# Mutating a nanobody against a GCN5-related N-acetyltransferase

The target is a GCN5-related N-acetyltransferase from Desulforamulus.

Target sequence: MIIRRALQKESLQLSALALRSKKFWGYNNDFIERCCQELVLSPEYIATSQVYVLKNEQIWGFYGMSGKDSEASLDYLFIEPSKINHGYGRSLWLHAVKKATELGFNSILIDSDPNAKGFYLAMGAKQIGEVSSGSIPGRLLPLFCYTIDRFTV

Starting nanobody, numbered sequentially along the chain: QVQLVESGGGLVQAGGSLRLSCAASGYTGSILVMGWFRQAPGKEREGVAAMILYTGRTLYADSVKGRFTISRDKGKNTVYLQMDSLKPEDTATYYCAALFRDDDGEATEQWGQGTQVTVSS

Backbone model:
Amino acid sequence: MIIRRALQKESLQLSALALRSKKFWGYNNDFIERCCQELVLSPEYIATSQVYVLKNEQIWGFYGMSGKDSEASLDYLFIEPSKINHGYGRSLWLHAVKKATELGFNSILIDSDPNAKGFYLAMGAKQIGEVSSGSIPGRLLPLFCYTIDRFTV
Amino acid sequence: QVQLVESGGGLVQAGGSLRLSCAASGYTGSILVMGWFRQAPGKEREGVAAMILYTGRTLYADSVKGRFTISRDKGKNTVYLQMDSLKPEDTATYYCAALFRDDDGEATEQWGQGTQVTVSS
Repeated sequence: MIIRRALQKESLQLSALALRSKKFWGYNNDFIERCCQELVLSPEYIATSQVYVLKNEQIWGFYGMSGKDSEASLDYLFIEPSKINHGYGRSLWLHAVKKATELGFNSILIDSDPNAKGFYLAMGAKQIGEVSSGSIPGRLLPLFCYTIDRFTV
Repeated sequence: QVQLVESGGGLVQAGGSLRLSCAASGYTGSILVMGWFRQAPGKEREGVAAMILYTGRTLYADSVKGRFTISRDKGKNTVYLQMDSLKPEDTATYYCAALFRDDDGEATEQWGQGTQVTVSS
């Protein structure tokens, strides 16, 4: 079991994983098609952002993180539905926090799926508001912030 | 079974043009994304261009912007890659790829077999 940087050729594979995860959580096909623009990872995003896969013989999960200035954005964190509840989400999250710290970010923002609120609270993030969904009119997403505490400034 | 069939590859001199096509067949659900990757010998496969079919949004690698154009055939699940101002660096095997969702809502990626593009100086 390793966490490694994603390859550009994996972009559609990871997009497929994200879509399967959304379906697993009960979202219907119409919702998923409307979200496709936001859920699909481009090869360019993989090349220019922090995208990491958790892999055994197959990819079981991934995260994607971008950012500017002092603030990272966790754009993706998905686990294959058959691999949920094995601690892999936490493993990917901890890797993302370490990466954000190494890159000099002071915080990580997450526009969370409502079904993931419990996960981000358990990871130590705080809900600081709500943001509008870019894909679904009228839908609000919980906005979380995780503050990176670096004692060795 | 879902199939992607590429055509249009070949040998062309630098500065020339080629048009690749990719037709999808054998699927029962919907196609969400179609696009093109390329791989030169000894290099990693890289993204070239893609289209999100629901919205028509296009995505391009920086190395091809302004030279390559992805488009689709209205009424068919066929996408094209118009490649203009070709350079020797564009020499690669070009692969069509698509993101499908079947009638059960399961999403998977599919790849074509590839078509060779060779640009001579």

All structures and binding outcomes here are computed, and none has been measured.

## Ile52Val + Ala97Val + Glu106Leu

Binder Ile52 rests against target Gln37, Ala97 grazes target Leu12, and Glu106 forms a salt bridge with target Lys23. What happens when all three change?

Prediction: Affinity falls sharply, and the starting design remains the incumbent. The calculation cannot place this mutant reliably, so no contacts reveal which mutation is responsible.

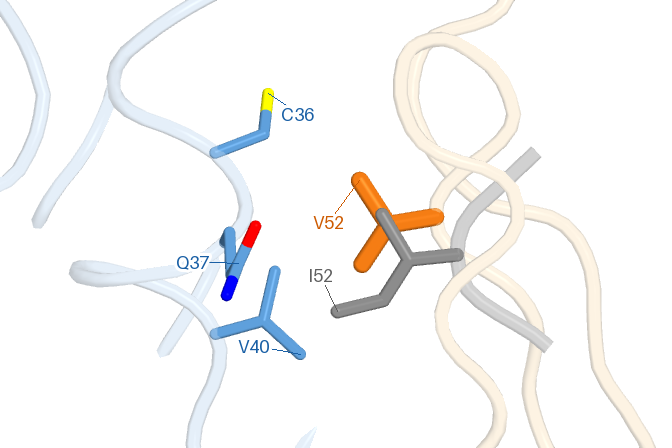
Ile52Val near target Cys36, Gln37 and Val40, with the old side chain gray, the new one orange and target residues blue. In every panel, a dashed line is a polar contact in that particular model; only those that persist from model to model count as bonds in the text.

## Arg101Leu

In the binder's CDR3 loop, Arg101 lies against target Asn29 and Glu33, hydrogen-bonding to the former's backbone and forming a salt bridge with the latter. How does leucine compare?

Prediction: Affinity rises, and this mutant becomes the incumbent. Leu101 nestles against target Asn29 and Ile32, while binder Asp102 gains a backbone hydrogen bond to that asparagine. Nonpolar contact may be worth more here than a salt bridge, whose charges must shed water to pair.

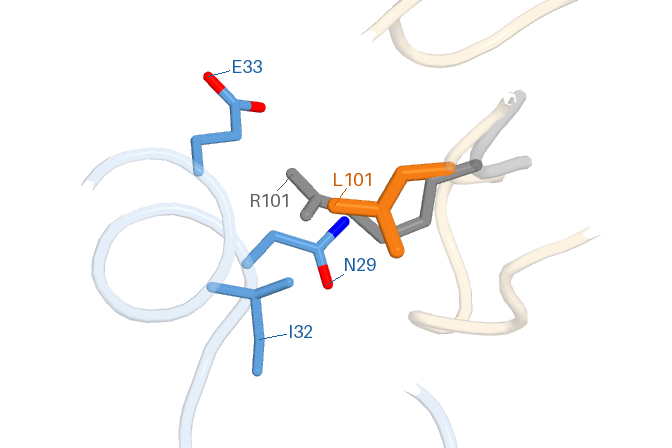
Arg101Leu beside target Asn29, Ile32 and Glu33.

## Leu32Ala

Leu32, in CDR1, leans on target Glu33 and Cys36. What does trimming it to alanine do?

Prediction: The calculation strongly disfavors it. Ala32 only skims target Cys36, although binder Leu99 adds contact with target Ser15. A methyl group is probably too small to fill leucine's space.

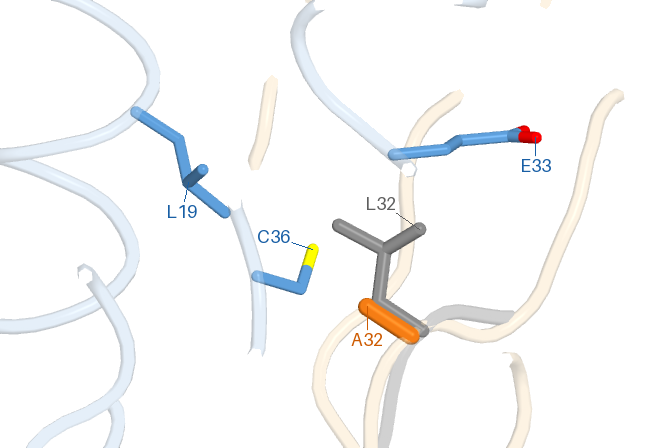
Leu32Ala with target Leu19, Glu33 and Cys36.

## Leu101Ala

The incumbent's Leu101 meets target Asn29 and Ile32. How does alanine fare here?

Prediction: Computed affinity falls. Ala101 makes no lasting contact, and binder Asp102 loses its bond to target Asn29. This suggests that leucine contributes something of its own, beyond removing arginine.

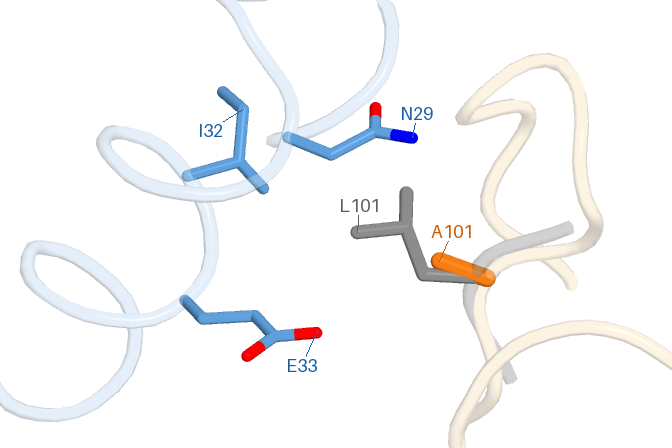
Leu101Ala near target Asn29, Ile32 and Glu33.

## Leu32Gln + Thr55Asp + Leu99Phe

Leu32 contacts target Glu33 and Cys36, Thr55 in CDR2 brushes target Gln37, and Leu99 in CDR3 sits on target Ala16 and Leu19. What follows from an amide, an acid and a ring?

Prediction: Affinity drops steeply, and no dependable bound arrangement emerges. Polarity at position 32 or crowding at 99 could contribute, but the effects cannot be separated.

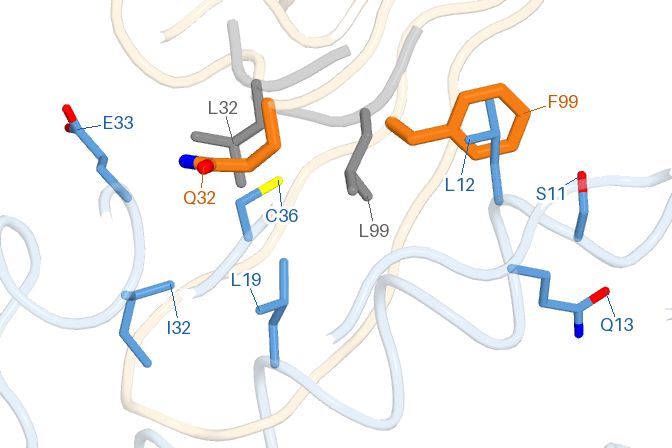
Leu99Phe + Leu32Gln overlaid on the incumbent's pose, near target Leu12, Leu19, Glu33 and Cys36.

## Thr108Pro

Thr108, in CDR3, lies just within reach of target Ala16 and Arg20. What might proline change?

Prediction: This mutant is disfavored. Pro108 holds no steady contact, and neighboring Ala107 loses its backbone hydrogen bond to target Arg20. Binder Leu99 does reach target Ser15, and binder Glu109 bonds to the backbone of target Gln13. Proline's ring may constrain the loop at a cost those gains cannot cover.

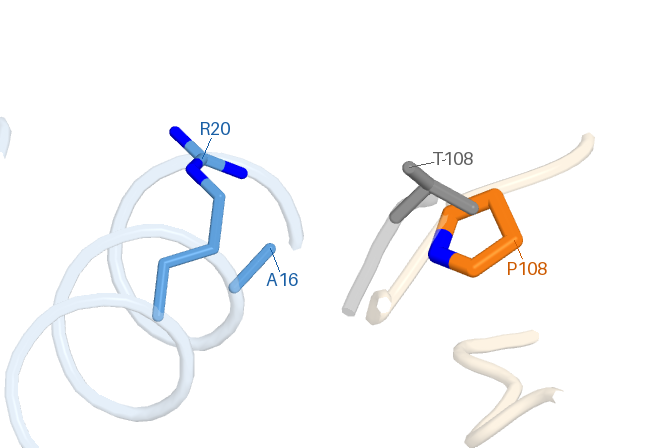
Thr108Pro beside target Ala16 and Arg20.

## Leu32Arg

Suppose Leu32, lying against target Glu33 and Cys36, becomes positively charged. How does the interface respond?

Prediction: Modelled affinity falls. Arg32 keeps both neighbors, but binder Ser30 loses its hydrogen bond to target Glu33, and binder Leu101 and Asp102 lose their hold on target Asn29. The longer side chain seems to unsettle its surroundings despite the opposite charge nearby.

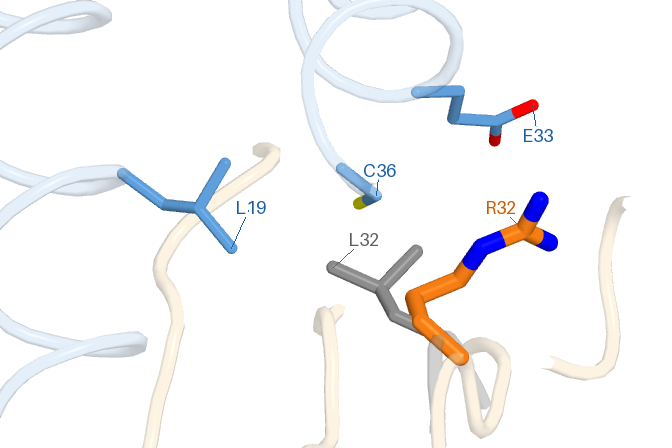
Leu32Arg with target Leu19, Glu33 and Cys36.

## Tyr54Trp + Leu99Pro + Leu101Pro

Tyr54, in CDR2, rests on target Arg34. Leu99 covers target Ala16 and Leu19, and Leu101 meets target Asn29 and Ile32. What comes of a larger ring and two prolines?

Prediction: The combination is heavily disfavored, with no trustworthy binding geometry. The prolines could both remove useful packing and reshape CDR3, though tryptophan's share is unknown.

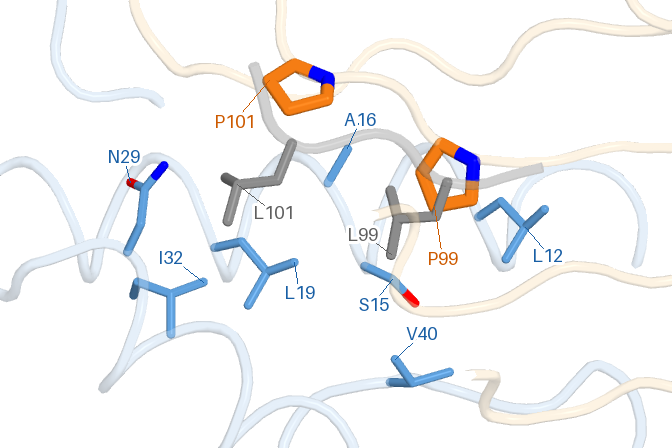
Leu99Pro + Leu101Pro superimposed on the incumbent's pose, near target Ala16, Leu19, Asn29 and Ile32.

## Tyr54Phe + Leu99Gln + Gly105Ile

Again Tyr54 starts on target Arg34 and Leu99 on target Ala16 and Leu19, while Gly105 in CDR3 grazes target Lys23 and Asn29. Which way does this trio move the result?

Prediction: Expected affinity falls far, and the binder's placement is uncertain. Polar glutamine plausibly suits leucine's nonpolar patch poorly, but it is not tested alone.

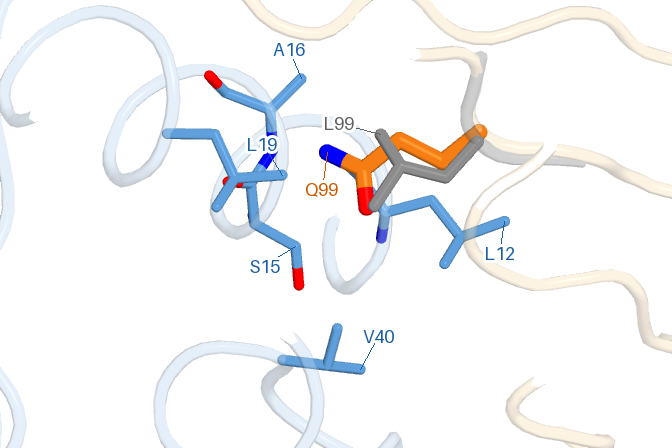
Leu99Gln laid over the incumbent's pose, among target Leu12, Ser15, Ala16 and Leu19.

## Leu101Phe + Asp102Glu + Gly105Leu

Leu101 touches target Asn29 and Ile32, Asp102 makes a backbone hydrogen bond to that asparagine, and Gly105 skirts it and target Lys23. What if all three grow?

Prediction: The calculation strongly disfavors this mutant. Phe101 keeps leucine's partners and adds target Lys23, which Leu105 merely brushes, while Glu102 has no persistent contact. The enlarged loop may fit less well despite the ring's wider reach.

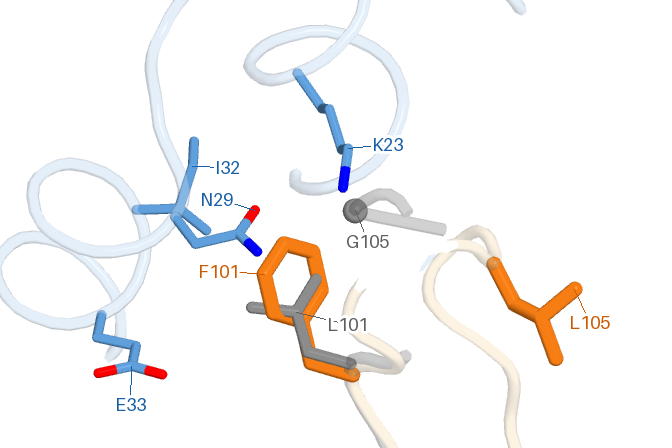
Leu101Phe + Gly105Leu near target Lys23, Asn29, Ile32 and Glu33.

## Val33Trp + Gly105Trp + Glu106Gln

Val33, in CDR1, contacts target Leu12 and Val40, and Gly105 skims target Lys23 and Asn29. In this incumbent, Glu106 lies along target Arg20 in a salt bridge. What do two tryptophans and a neutral amide bring?

Prediction: Affinity falls sharply. Trp33 retains valine's partners, and Trp105 meets target Lys23, Asn29 and Ile32, hydrogen-bonding to the asparagine. Gln106, however, hardly reaches target Arg20. Binder Tyr54 and Glu109 gain contacts, but binder Ser30, Leu99 and Leu101 each lose one. The added bulk may displace more useful interactions than it creates.

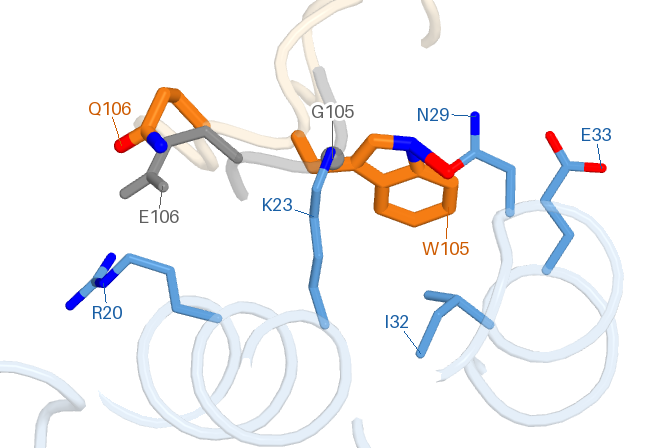
Gly105Trp + Glu106Gln with target Arg20, Lys23, Asn29 and Ile32.

## Val33Ile + Arg57Asp + Glu106Arg

Val33 sits on target Leu12 and Val40, Arg57 in CDR2 lightly touches target Gln37, and Glu106 pairs with target Arg20. How do an extra carbon and two charge reversals fare?

Prediction: Together they are heavily disfavored. Ile33 adds target Cys36 and Asp57 hydrogen-bonds to target Gln37, but Arg106 only grazes target Arg20. Repulsion between those arginines is a plausible cause, though not an isolated one.

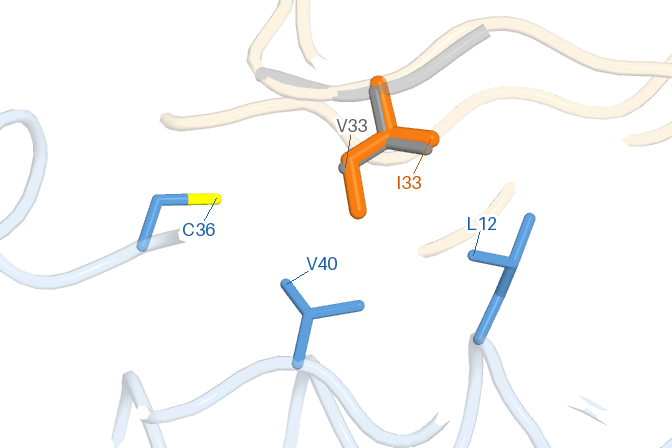
Val33Ile beside target Leu12, Cys36 and Val40.

## Thr55Ser + Ala98Val + Leu99Thr

Thr55 brushes target Gln37, Ala98 skims target Leu12, and Leu99 lies on target Ala16 and Leu19. What do these modest changes in size do?

Prediction: Computed affinity drops steeply, leaving no reliable complex to inspect. Every mutant replacing Leu99 has fared this way, which suggests that it matters, although other mutations always accompany its loss.

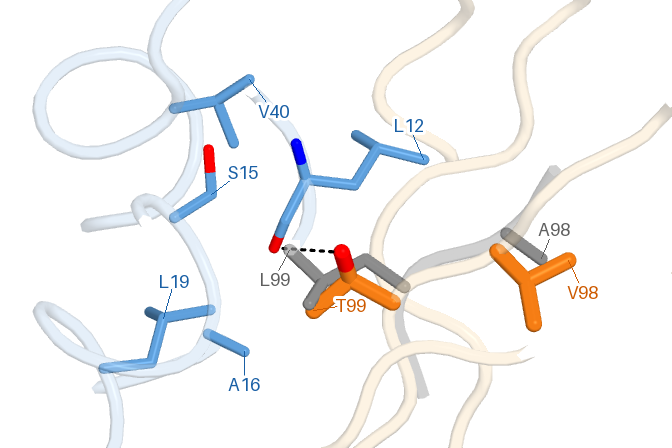
Leu99Thr + Ala98Val overlaid on the incumbent's pose, near target Leu12, Ala16 and Leu19.

## Asp104Thr

Asp104, in CDR3, makes glancing contact with target Lys23 and Asn29. Does its charge matter?

Prediction: Affinity is essentially unchanged, and the incumbent stays. Thr104 still brushes target Lys23; binder Leu99 gains target Ser15, while binder Val33 loses target Leu12. The charge appears to contribute little.

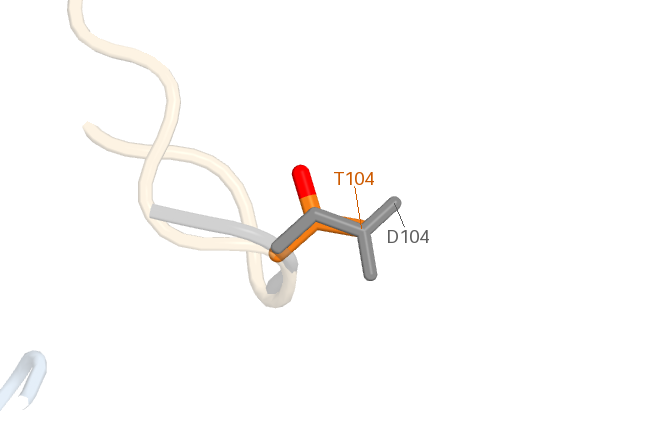
Asp104Thr, with no target residue near enough to draw.

## Thr108Ala

Return to Thr108, at the fringe of target Ala16 and Arg20. What does alanine do there?

Prediction: Modelled affinity holds about level, so the mutation is not kept. Ala108 makes the same faint contacts. Proline's earlier cost therefore probably reflects its backbone constraint more than the loss of threonine.

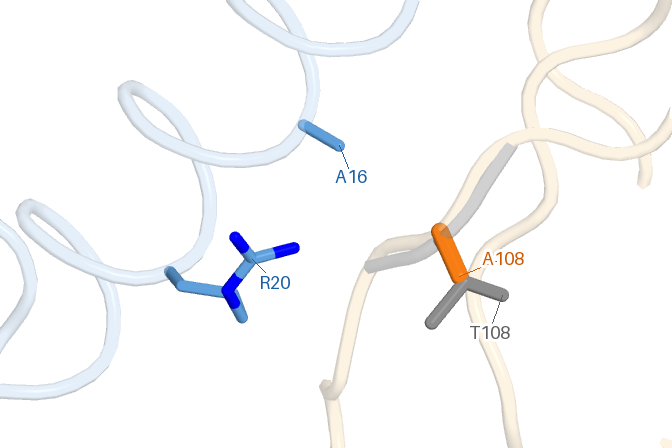
Thr108Ala beside target Ala16 and Arg20.

## Ala97Leu + Gly105Leu + Thr108Ile

These CDR3 residues touch only lightly: Ala97 at target Leu12, Gly105 at target Lys23 and Asn29, and Thr108 at target Ala16 and Arg20. What if each becomes larger and more hydrophobic?

Prediction: The mutant is strongly disfavored and cannot be positioned with confidence. All combinations replacing Gly105 have fared similarly, so the loop may need glycine's small size or flexibility, but none isolates it.

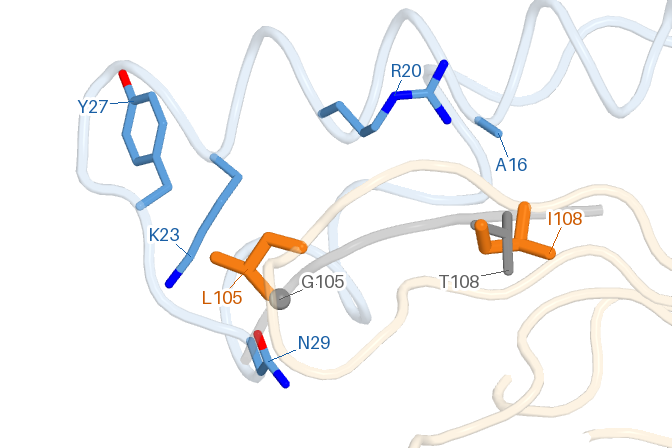
Gly105Leu + Thr108Ile superimposed on the incumbent's pose, near target Ala16, Arg20, Lys23 and Asn29.

## Ile52Phe + Arg57Lys + Glu106Ile

Ile52 rests on target Gln37, which Arg57 just reaches, and Glu106 has its salt bridge with target Arg20. What results from a ring, a different base and the removal of an acid?

Prediction: Affinity rises, and all three mutations join Arg101Leu in the incumbent. Phe52 spans target Cys36, Gln37 and Val40, Lys57 settles against that glutamine, and Ile106 lies along target Arg20. Binder Val33 loses target Leu12. Broader packing by the ring, and nonpolar contact with arginine's hydrocarbon stem, may outweigh the lost salt bridge, but the credit belongs to the set.

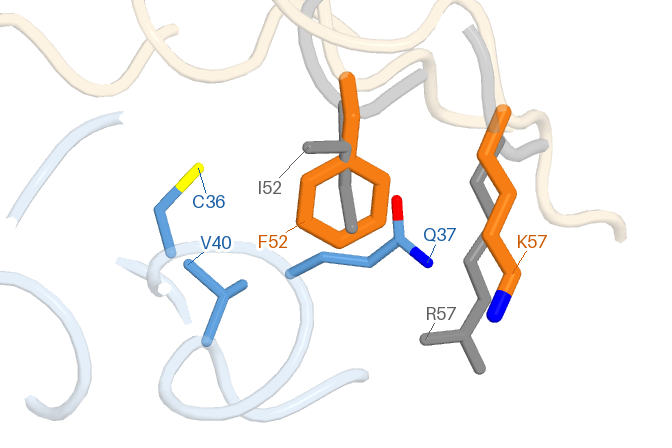
Ile52Phe + Arg57Lys with target Cys36, Gln37 and Val40.

## Tyr54Arg + Thr108Lys + Glu109Asp

Tyr54 now leans on target Glu33, Thr108 grazes target Ala16 and Arg20, and Glu109 in CDR3 contacts target Leu12 and Gln13. How do two positive charges and a shorter acid compare?

Prediction: The calculation favors this mutant, making it the incumbent. Arg54 only brushes target Glu33 and Arg34, Lys108 skims target Ala16, and Asp109 keeps glutamate's partners. Binder Leu99 adds target Leu12 and Ser15, but binder Val33 loses target Val40, and binder Leu101 and Asp102 release target Asn29. These mixed changes do not clearly explain the gain.

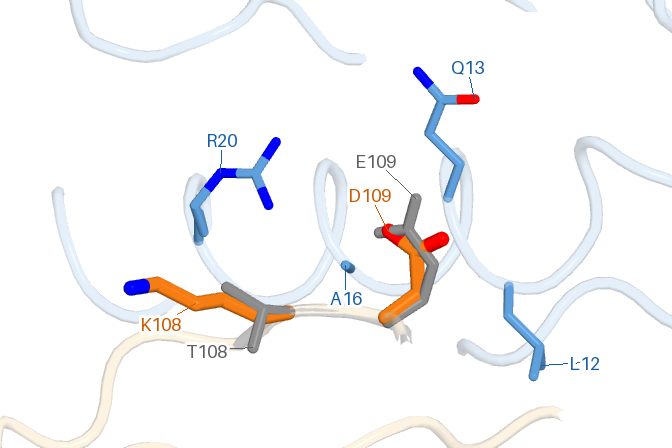
Glu109Asp + Thr108Lys near target Leu12, Gln13, Ala16 and Arg20.

## The resulting design

The best design overall carries Ile52Phe + Tyr54Arg + Arg57Lys + Arg101Leu + Glu106Ile + Thr108Lys + Glu109Asp. Its predicted affinity is far above the starting nanobody's, and its interface is modelled with confidence.

Final sequence: QVQLVESGGGLVQAGGSLRLSCAASGYTGSILVMGWFRQAPGKEREGVAAMFLRTGKTLYADSVKGRFTISRDKGKNTVYLQMDSLKPEDTATYYCAALFLDDDGIAKDQWGQGTQVTVSS

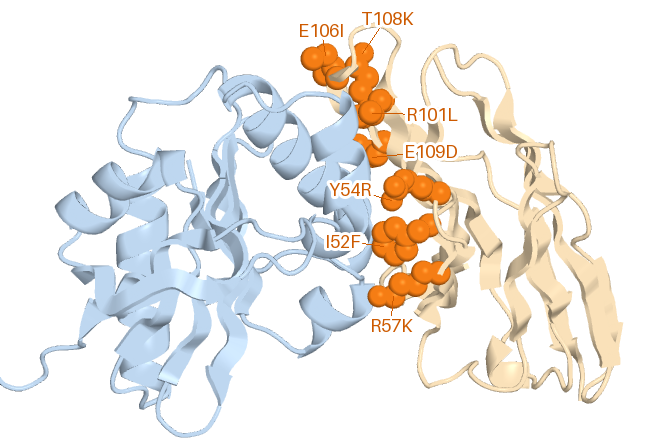
The whole final complex, with the target pale blue, the binder pale orange and side chains that differ from the start as orange spheres.

## What does this target want from a binder?

The predictions favor well-fitted nonpolar side chains against the target's helices. Binder Leu99 covers target Leu12, Ser15, Ala16 and Leu19, while binder Leu32 meets target Glu33 and Cys36. Leucine is also preferred to arginine or alanine at binder position 101, although its contacts fade in the final model. Binder Phe52, Lys57 and Ile106 are favored as a group, the first two around target Gln37 and the last against target Arg20 and Lys23. Binder Arg54, Lys108 and Asp109 are likewise supported only together.

Hydrogen bonds link binder Ser30, Thr55 and Ala107 to target Glu33, Gln37 and Arg20, respectively. Framework residues Phe37, Arg45 and Trp111 contact target Lys9, though their importance is untested.

The calculation disfavors alanine or arginine at binder position 32 and proline at 108, while tolerating threonine at 104 and alanine at 108. Less certainly, because the evidence comes from combinations, it argues against replacing binder Leu99, enlarging binder Gly105 or putting a positive charge at 106, opposite target Arg20.